# Substitutions in a minibinder against an ESAT-6-like protein

The target is an ESAT-6-like protein from Nocardioidaceae.

Target sequence: MSDNSLIVKEASIDDLETTLRTAAEDLRTFFTDLMDEVDRITAGWSAETGSKQAADRAARRMIDASGRAASVLETMATAVHNYGEEAHDIEVKNVAIVG

Starting minibinder sequence: MSEYDKKVLEAKNISPDEMGQIFLDRAEKMLKENKDLDDPDVKELLREIEEARKSEDAFEKALLILLGVLMELSEDEIIDMILGIYADLMSAN

Predicted starting complex, target first:
Amino acid sequence: MSDNSLIVKEASIDDLETTLRTAAEDLRTFFTDLMDEVDRITAGWSAETGSKQAADRAARRMIDASGRAASVLETMATAVHNYGEEAHDIEVKNVAIVG
Amino acid sequence: MSEYDKKVLEAKNISPDEMGQIFLDRAEKMLKENKDLDDPDVKELLREIEEARKSEDAFEKALLILLGVLMELSEDEIIDMILGIYADLMSAN
Repeated sequence: MSDNSLIVKEASIDDLETTLRTAAEDLRTFFTDLMDEVDRITAGWSAETGSKQAADRAARRMIDASGRAASVLETMATAVHNYGEEAHDIEVKNVAIVG
Repeated sequence: MSEYDKKVLEAKNISPDEMGQIFLDRAEKMLKENKDLDDPDVKELLREIEEARKSEDAFEKALLILLGVLMELSEDEIIDMILGIYADLMSAN
């Protein structure tokens, strides 16, 4: 039971790490592309108006925040990787003891 | 390709209108959970969200509403909204 549970947990951990790293890459790309769409929508707005200036500030905030969110996910992915390495080391040790 | 993340749109087969509704849902949630609902600026954003849900060009309106909501949110709240939008997009299929 517990060995089976640990092995399944190890495979799920690998999937989680990959998901987190993919999500980090997607966050950086997706929200940058989204703010390019905002630039297109607001292209006809006067650059001297408060509305255009506010839109530009908000877009910069979103791009910056998406980068920070991606960094958090990369940090989590690394922690998940390290946890998976610990679980694998334990499984190898347990097999050797039983044999 | 539009400036949308092509990988997300093509892999999930999400229309611009569906993406817009996801944006509006998260924007509304962030305002209701984190802001003073008696604030005139918050009330105006909530009204704009409701109008955008009915609009034929909901995606474009949703993007502009997100910008307005960003002006009301802290940095941590913006991160939460971004993660929520991404999670909703990934679960749309």

All structures and changes in binding described here are computed from predicted interfaces, not measured.

## Binder helices 1, 4 and 5

L67W, in binder helix 4, is predicted to be strongly deleterious. The leucine lies against target V38, A55 and A58, and with tryptophan in its place the binder can no longer be positioned reliably on the target. Small target side chains let a helix approach closely, so there is probably too little room for an indole ring. The starting sequence remains the working design.

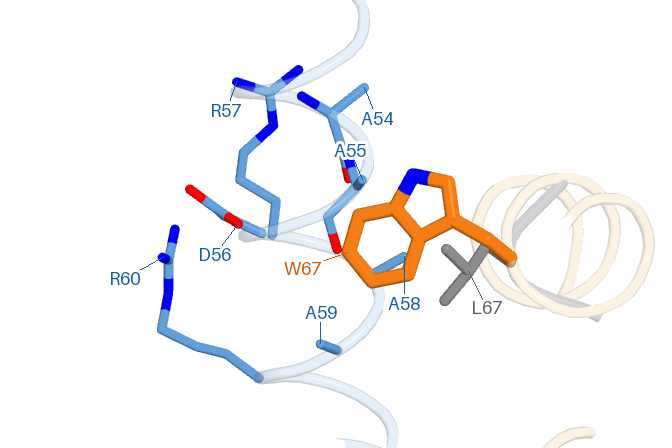
L67W laid onto the earlier design's pose, with the old side chain in gray, the new one in orange and target residues, including A55, A58 and A59, in blue. Only one of the repeated predictions is pictured each time, with dashes for its possible hydrogen bonds; some don't hold up in repeat predictions, and the text doesn't count them.

Y4H, in binder helix 1, is predicted to be neutral. The tyrosine only grazes target D33, and the histidine makes no consistent contact with the target. With so little interaction at stake, the choice of ring seems to matter little, and the working design keeps Y4.

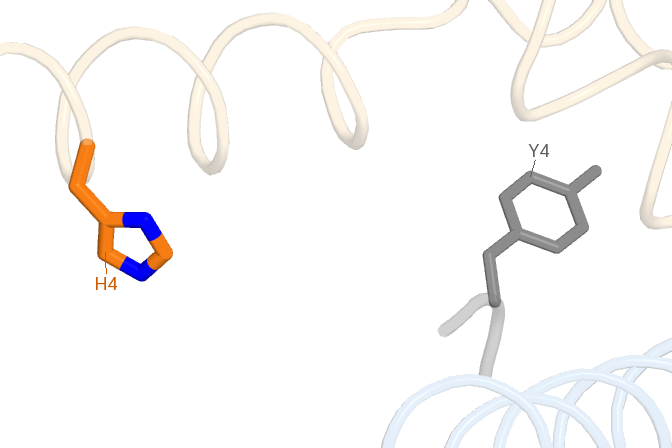
Y4H with the old binder laid onto the new pose and no target residue near enough to be drawn.

A strongly deleterious effect is predicted for Y86V, in binder helix 5. The tyrosine rests against target A23, D26 and L27 and forms a hydrogen bond with D26, whereas the valine variant yields no dependable model of the complex. Valine probably falls short of this patch, and its beta-branched shape is also less suited to a helix. Because ring and hydroxyl disappear together, this variant alone cannot say which matters.

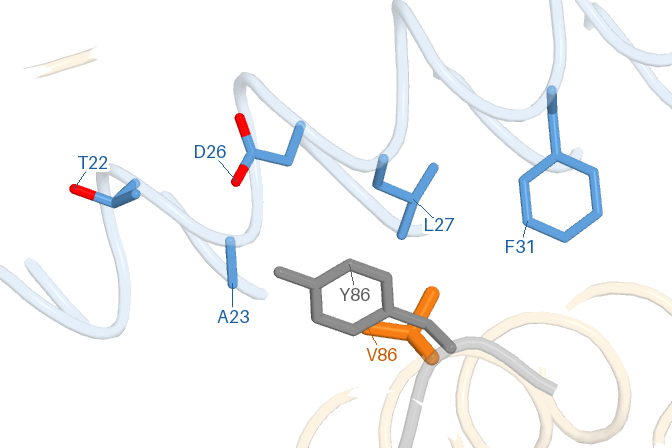
Y86V beside target T22, A23, D26, L27 and F31.

L73T, in the loop joining binder helices 4 and 5, is predicted to be deleterious. Both residues make a backbone hydrogen bond to target R61, so the direct contact does not explain the result. Nearby, binder L67 loses touch with target A55 and binder L70 with target A58, while binder L66 gains target M62. The loop side chain may therefore help set how the end of helix 4 meets the target. L73 stays.

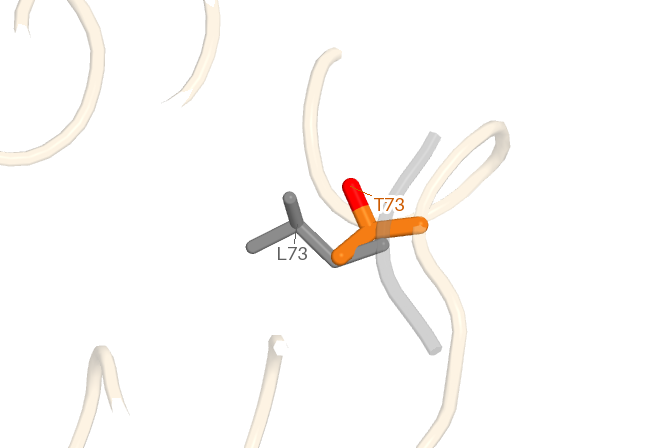
L73T, with no target residue close enough to appear.

## The nonpolar faces of helices 4 and 5

In binder helix 4, L63F is predicted to be strongly deleterious. The leucine fits among target L34, E37 and V38, on neighboring turns of a helix, and the phenylalanine variant has no reliable placement. Both side chains are hydrophobic, which points to shape as the likely problem: a broad, rigid ring may not fit where leucine does.

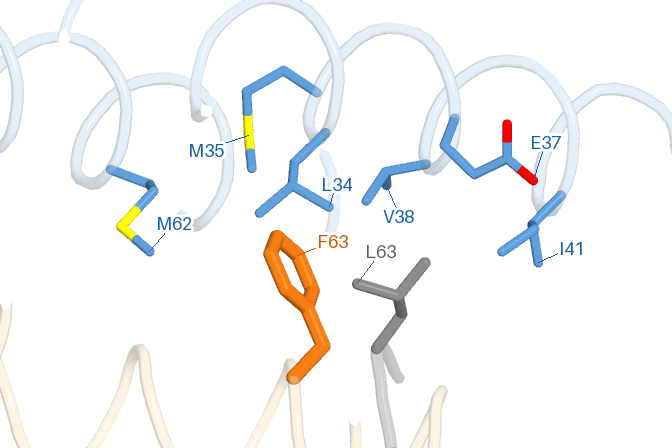
L63F among target L34, M35, E37, V38, I41 and M62.

The prediction for I85L, in binder helix 5, is neutral. Isoleucine and leucine both lie against target F31. This contact appears to accept either branching pattern in a nonpolar side chain of this size, and the working design retains I85.

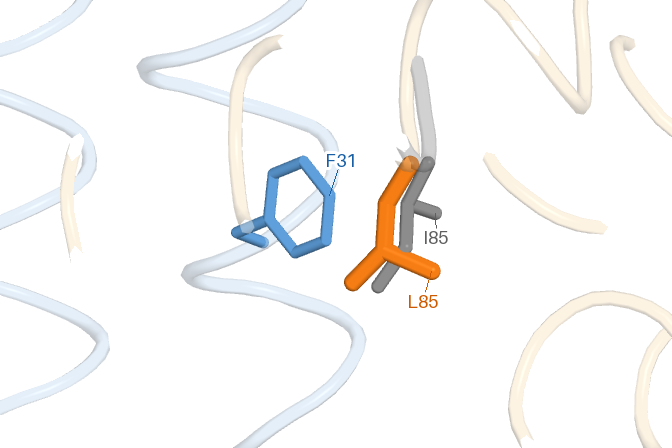
I85L next to target F31.

L64A, back in binder helix 4, is predicted to be strongly deleterious. The leucine covers target I41 and reaches W45, in the target loop just past that helix. With alanine, the modelled complex becomes uncertain. A methyl group presumably cannot span these large hydrophobic side chains, leaving this end of the interface poorly anchored.

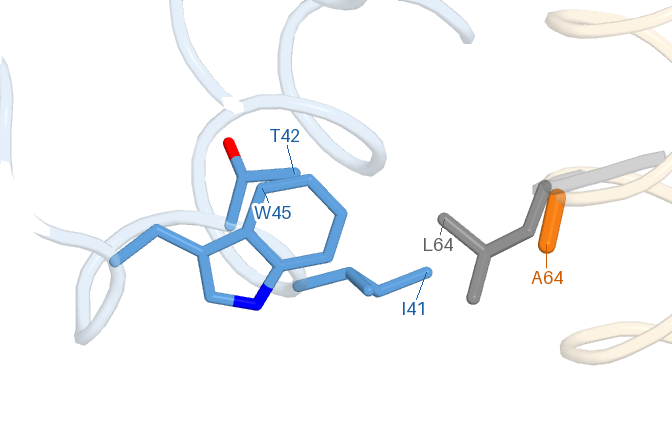
L64A with target I41, T42 and W45.

I82F, in binder helix 5, is predicted to be neutral. Phenylalanine keeps the isoleucine's contacts with target F31, M62, A65 and S66. Helix 4 gives up some packing, however, as binder F59, L67 and L70 part from target L34, A55 and A58, respectively. The site seems able to hold a ring, perhaps by easing the neighboring helix away, but there is no net gain and I82 is kept.

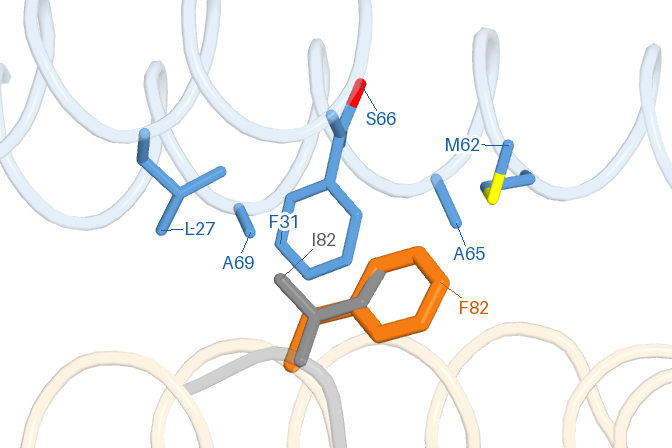
I82F surrounded by target L27, F31, M62, A65, S66 and A69.

One turn earlier in binder helix 5, I78L is predicted to be beneficial. Leucine touches target R61 and A65, just as isoleucine does. The differences lie next door, where binder L70 gains packing against target R61 and binder I79 loses target A65. Leucine branches farther from the backbone and favors helices more than isoleucine does, which may help the binder settle around the aliphatic stem of the arginine. I78L joins the working design.

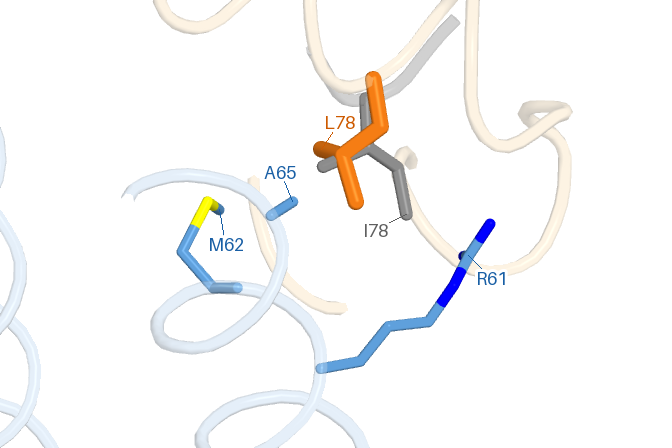
I78L facing target R61, M62 and A65.

On this new background, L70A, near the end of binder helix 4, is predicted to be strongly deleterious. The leucine contacts target A58, R61 and M62 and makes a backbone hydrogen bond to R61. The alanine variant cannot be placed with confidence. Since alanine could in principle make the same backbone bond, the missing nonpolar bulk is the likelier cause.

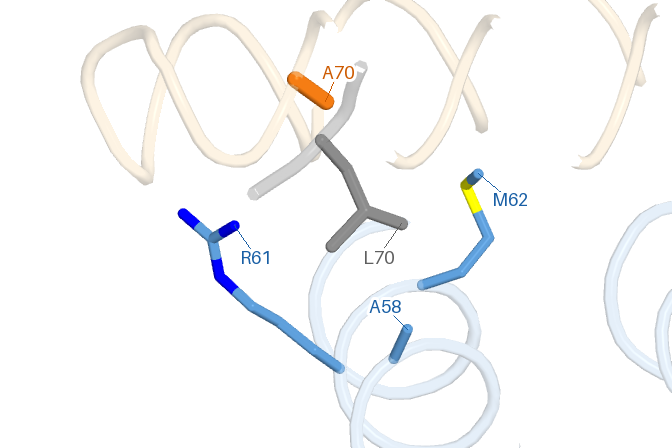
L70A laid onto the earlier design's pose, with target A58, R61 and M62.

L63I, also in binder helix 4, is predicted to be deleterious. In the working design the leucine meets target L34, E37, V38 and I41, and isoleucine keeps all of these except V38. Moving the branch toward the backbone apparently leaves part of the site unfilled. Together with the larger penalty for phenylalanine, this suggests a site closely matched to the shape of leucine, which is retained.

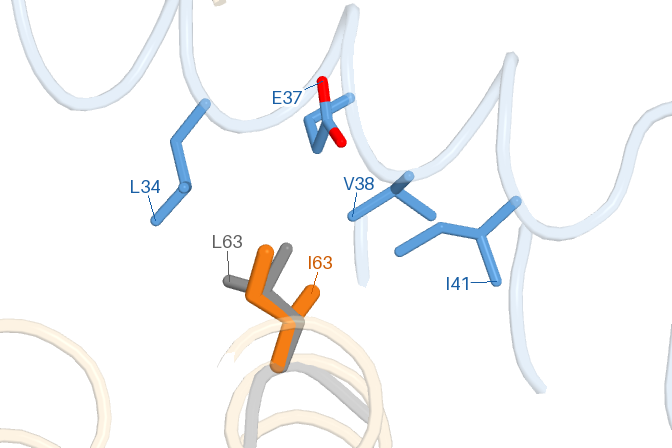
L63I against target L34, E37, V38 and I41.

## Helix 5 and the loop leading into it

A beneficial effect is predicted for Y86F, in binder helix 5. In the working design the tyrosine contacts target A23 and D26 and is hydrogen-bonded to D26. Phenylalanine gives up that bond, keeps the packing and also reaches target L27. Elsewhere, binder L66 and M71 gain contact with target M62 and A58, respectively, while binder Y4 loses target T29.

Read alongside Y86V, this suggests that the ring is what counts at position 86. A partly buried hydroxyl must shed water, and its hydrogen bond may not repay that cost. The working design now carries I78L + Y86F.

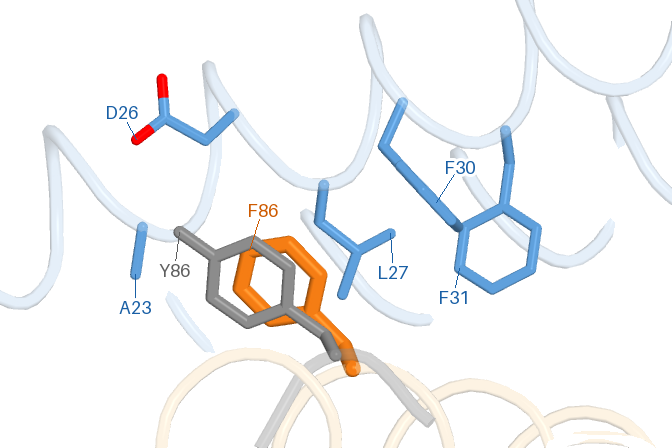
Y86F with target A23, D26, L27, F30 and F31.

L78V, in the same binder helix, is predicted to be strongly deleterious. Leucine bridges target R61 and A65, but valine leaves the binder without a well-defined position. Valine is beta-branched like the original isoleucine and is a carbon smaller. The predicted order of leucine, then isoleucine, then valine is consistent with a need for both reach and little crowding near the backbone. L78 stays.

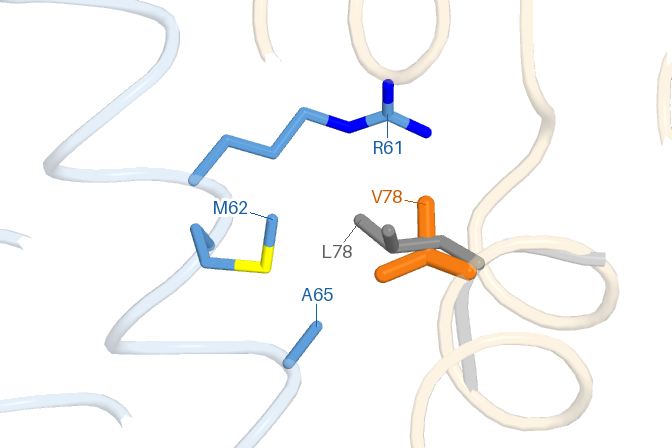
L78V laid onto the earlier design's pose, beside target R61, M62 and A65.

In the binder loop before helix 5, L73Y is predicted to be strongly deleterious. The leucine engages the target only through a backbone hydrogen bond to R61, yet no trustworthy complex emerges with tyrosine. The interface contacts do not account for this. As both the smaller threonine and the larger tyrosine fare worse, leucine may support the loop through packing within the binder.

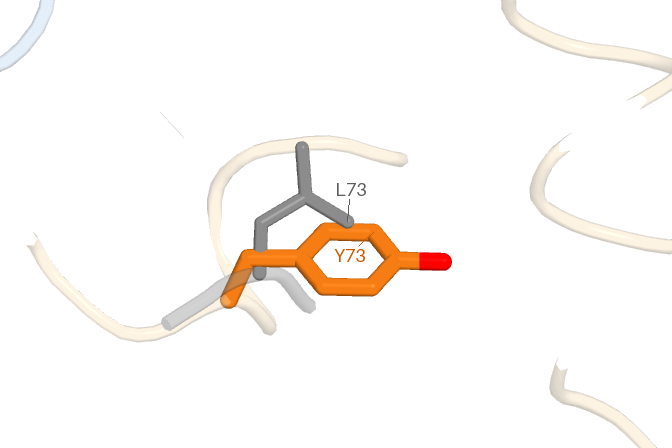
L73Y, with no target residue within drawing distance.

## Helix 1 and the start of helix 5

D5L, in binder helix 1, is predicted to be beneficial. In the working design the aspartate sits near target E37, another negative charge. Leucine instead nestles against target F30, D33, L34 and E37. The neighboring binder residues engage too: S2 touches and hydrogen-bonds to target D33, and Y4 bonds to the backbone of target D26. In exchange, binder L63, L66 and M71 lose contact with target E37, M62 and A58, respectively.

The gain plausibly comes from relieving repulsion and from covering hydrophobic target surface, though this variant cannot separate the two. The working design becomes D5L + I78L + Y86F.

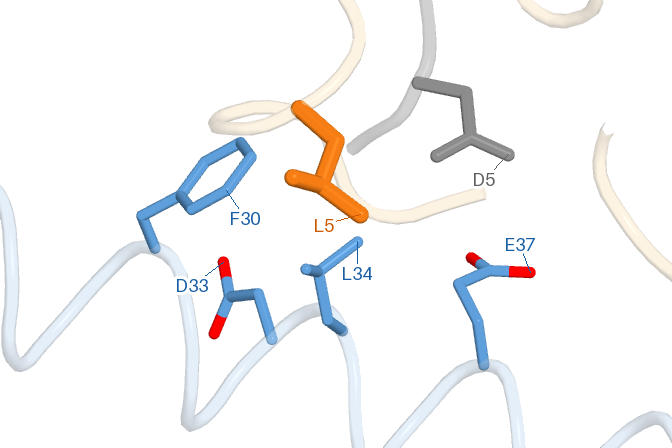
D5L alongside target F30, D33, L34 and E37.

For I79W, in binder helix 5, the prediction is strongly deleterious. Isoleucine lies against target R68 and A69, and the tryptophan variant finds no convincing arrangement on the target. As at binder position 67, the side chain faces a target alanine, where closely apposed helices probably leave no space for so large a ring. I79 is kept.

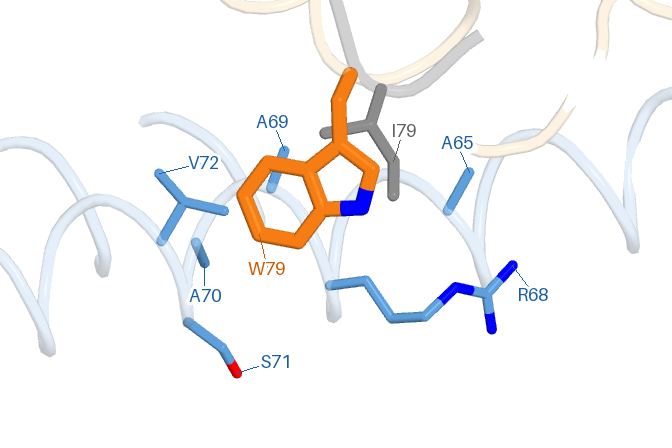
I79W laid onto the earlier design's pose, near target A65, R68, A69 and V72.

E75D, at the start of binder helix 5, is predicted to be neutral. Aspartate preserves the glutamate's salt bridges to target R61 and R68, although binder F59 loses a distant contact with target E37. The long, flexible arginines can probably adjust to the shorter acid. Both residues are negative, so the value of the charge itself is untested. E75 remains.

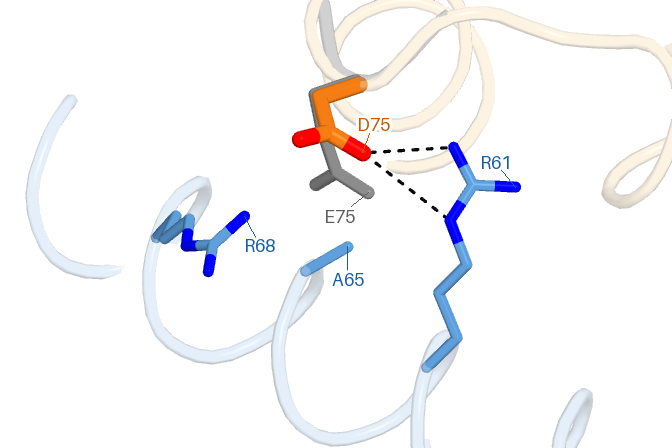
E75D with target R61, A65 and R68.

Y4H, now made beside L5 in binder helix 1, is predicted to be neutral once more. This time the tyrosine has more to lose, since it leans on target T29 and F30 and hydrogen-bonds to the backbone of target D26. Histidine keeps T29 and trades the others for packing and a hydrogen bond with target D33. Meanwhile, binder S2 loses its hold on D33 and binder L63 parts from target I41. The exchanges appear to balance, and Y4 is retained.

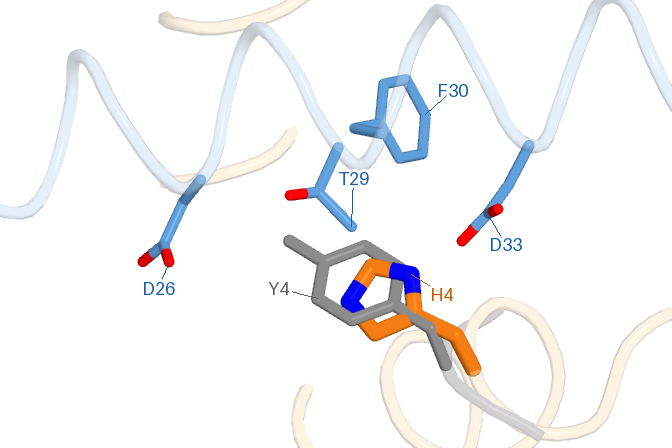
Y4H near target D26, T29, F30 and D33.

## The whole interface

The best design in the series carries D5L + I78L + Y86F. Together these substitutions are predicted to be strongly beneficial relative to the starting sequence, and the interface is modelled with confidence.

Final minibinder sequence: MSEYLKKVLEAKNISPDEMGQIFLDRAEKMLKENKDLDDPDVKELLREIEEARKSEDAFEKALLILLGVLMELSEDELIDMILGIFADLMSAN

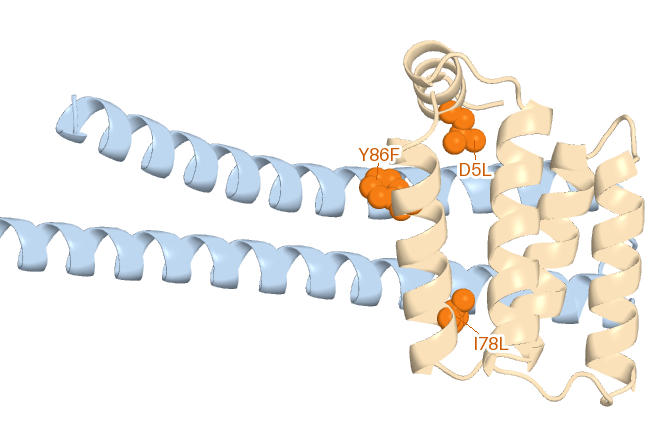
The whole final complex, with the target in pale blue, the binder in pale orange and the side chains changed by D5L + I78L + Y86F as orange spheres.

The predictions favor a broad hydrophobic face fitted closely to the target's helices. On binder helix 4, leucines carry the interface: L63 against target L34, V38 and I41; L64 against target I41 and W45; L67 against target M35, V38, A55 and A58; and L70 against target A58, R61 and M62. On binder helix 5, they favor leucine at 78 beside target R61 and A65, isoleucine over tryptophan at 79, and phenylalanine at 86 over target A23, D26, L27 and F30. Binder position 5 does better with leucine than with aspartate, and loop position 73 prefers leucine even though its contact is through the backbone.

Other binder positions allow some choice: tyrosine or histidine at 4, isoleucine or phenylalanine at 82, isoleucine or leucine at 85, and either acid at 75 opposite target R61 and R68. The predictions argue against aromatic bulk at 63, 67, 73 and 79, against shortened side chains at 64, 70, 78 and 86, against beta-branching at 63, 73 and 78, and against a negative charge at 5, next to the target's acidic D33 and E37.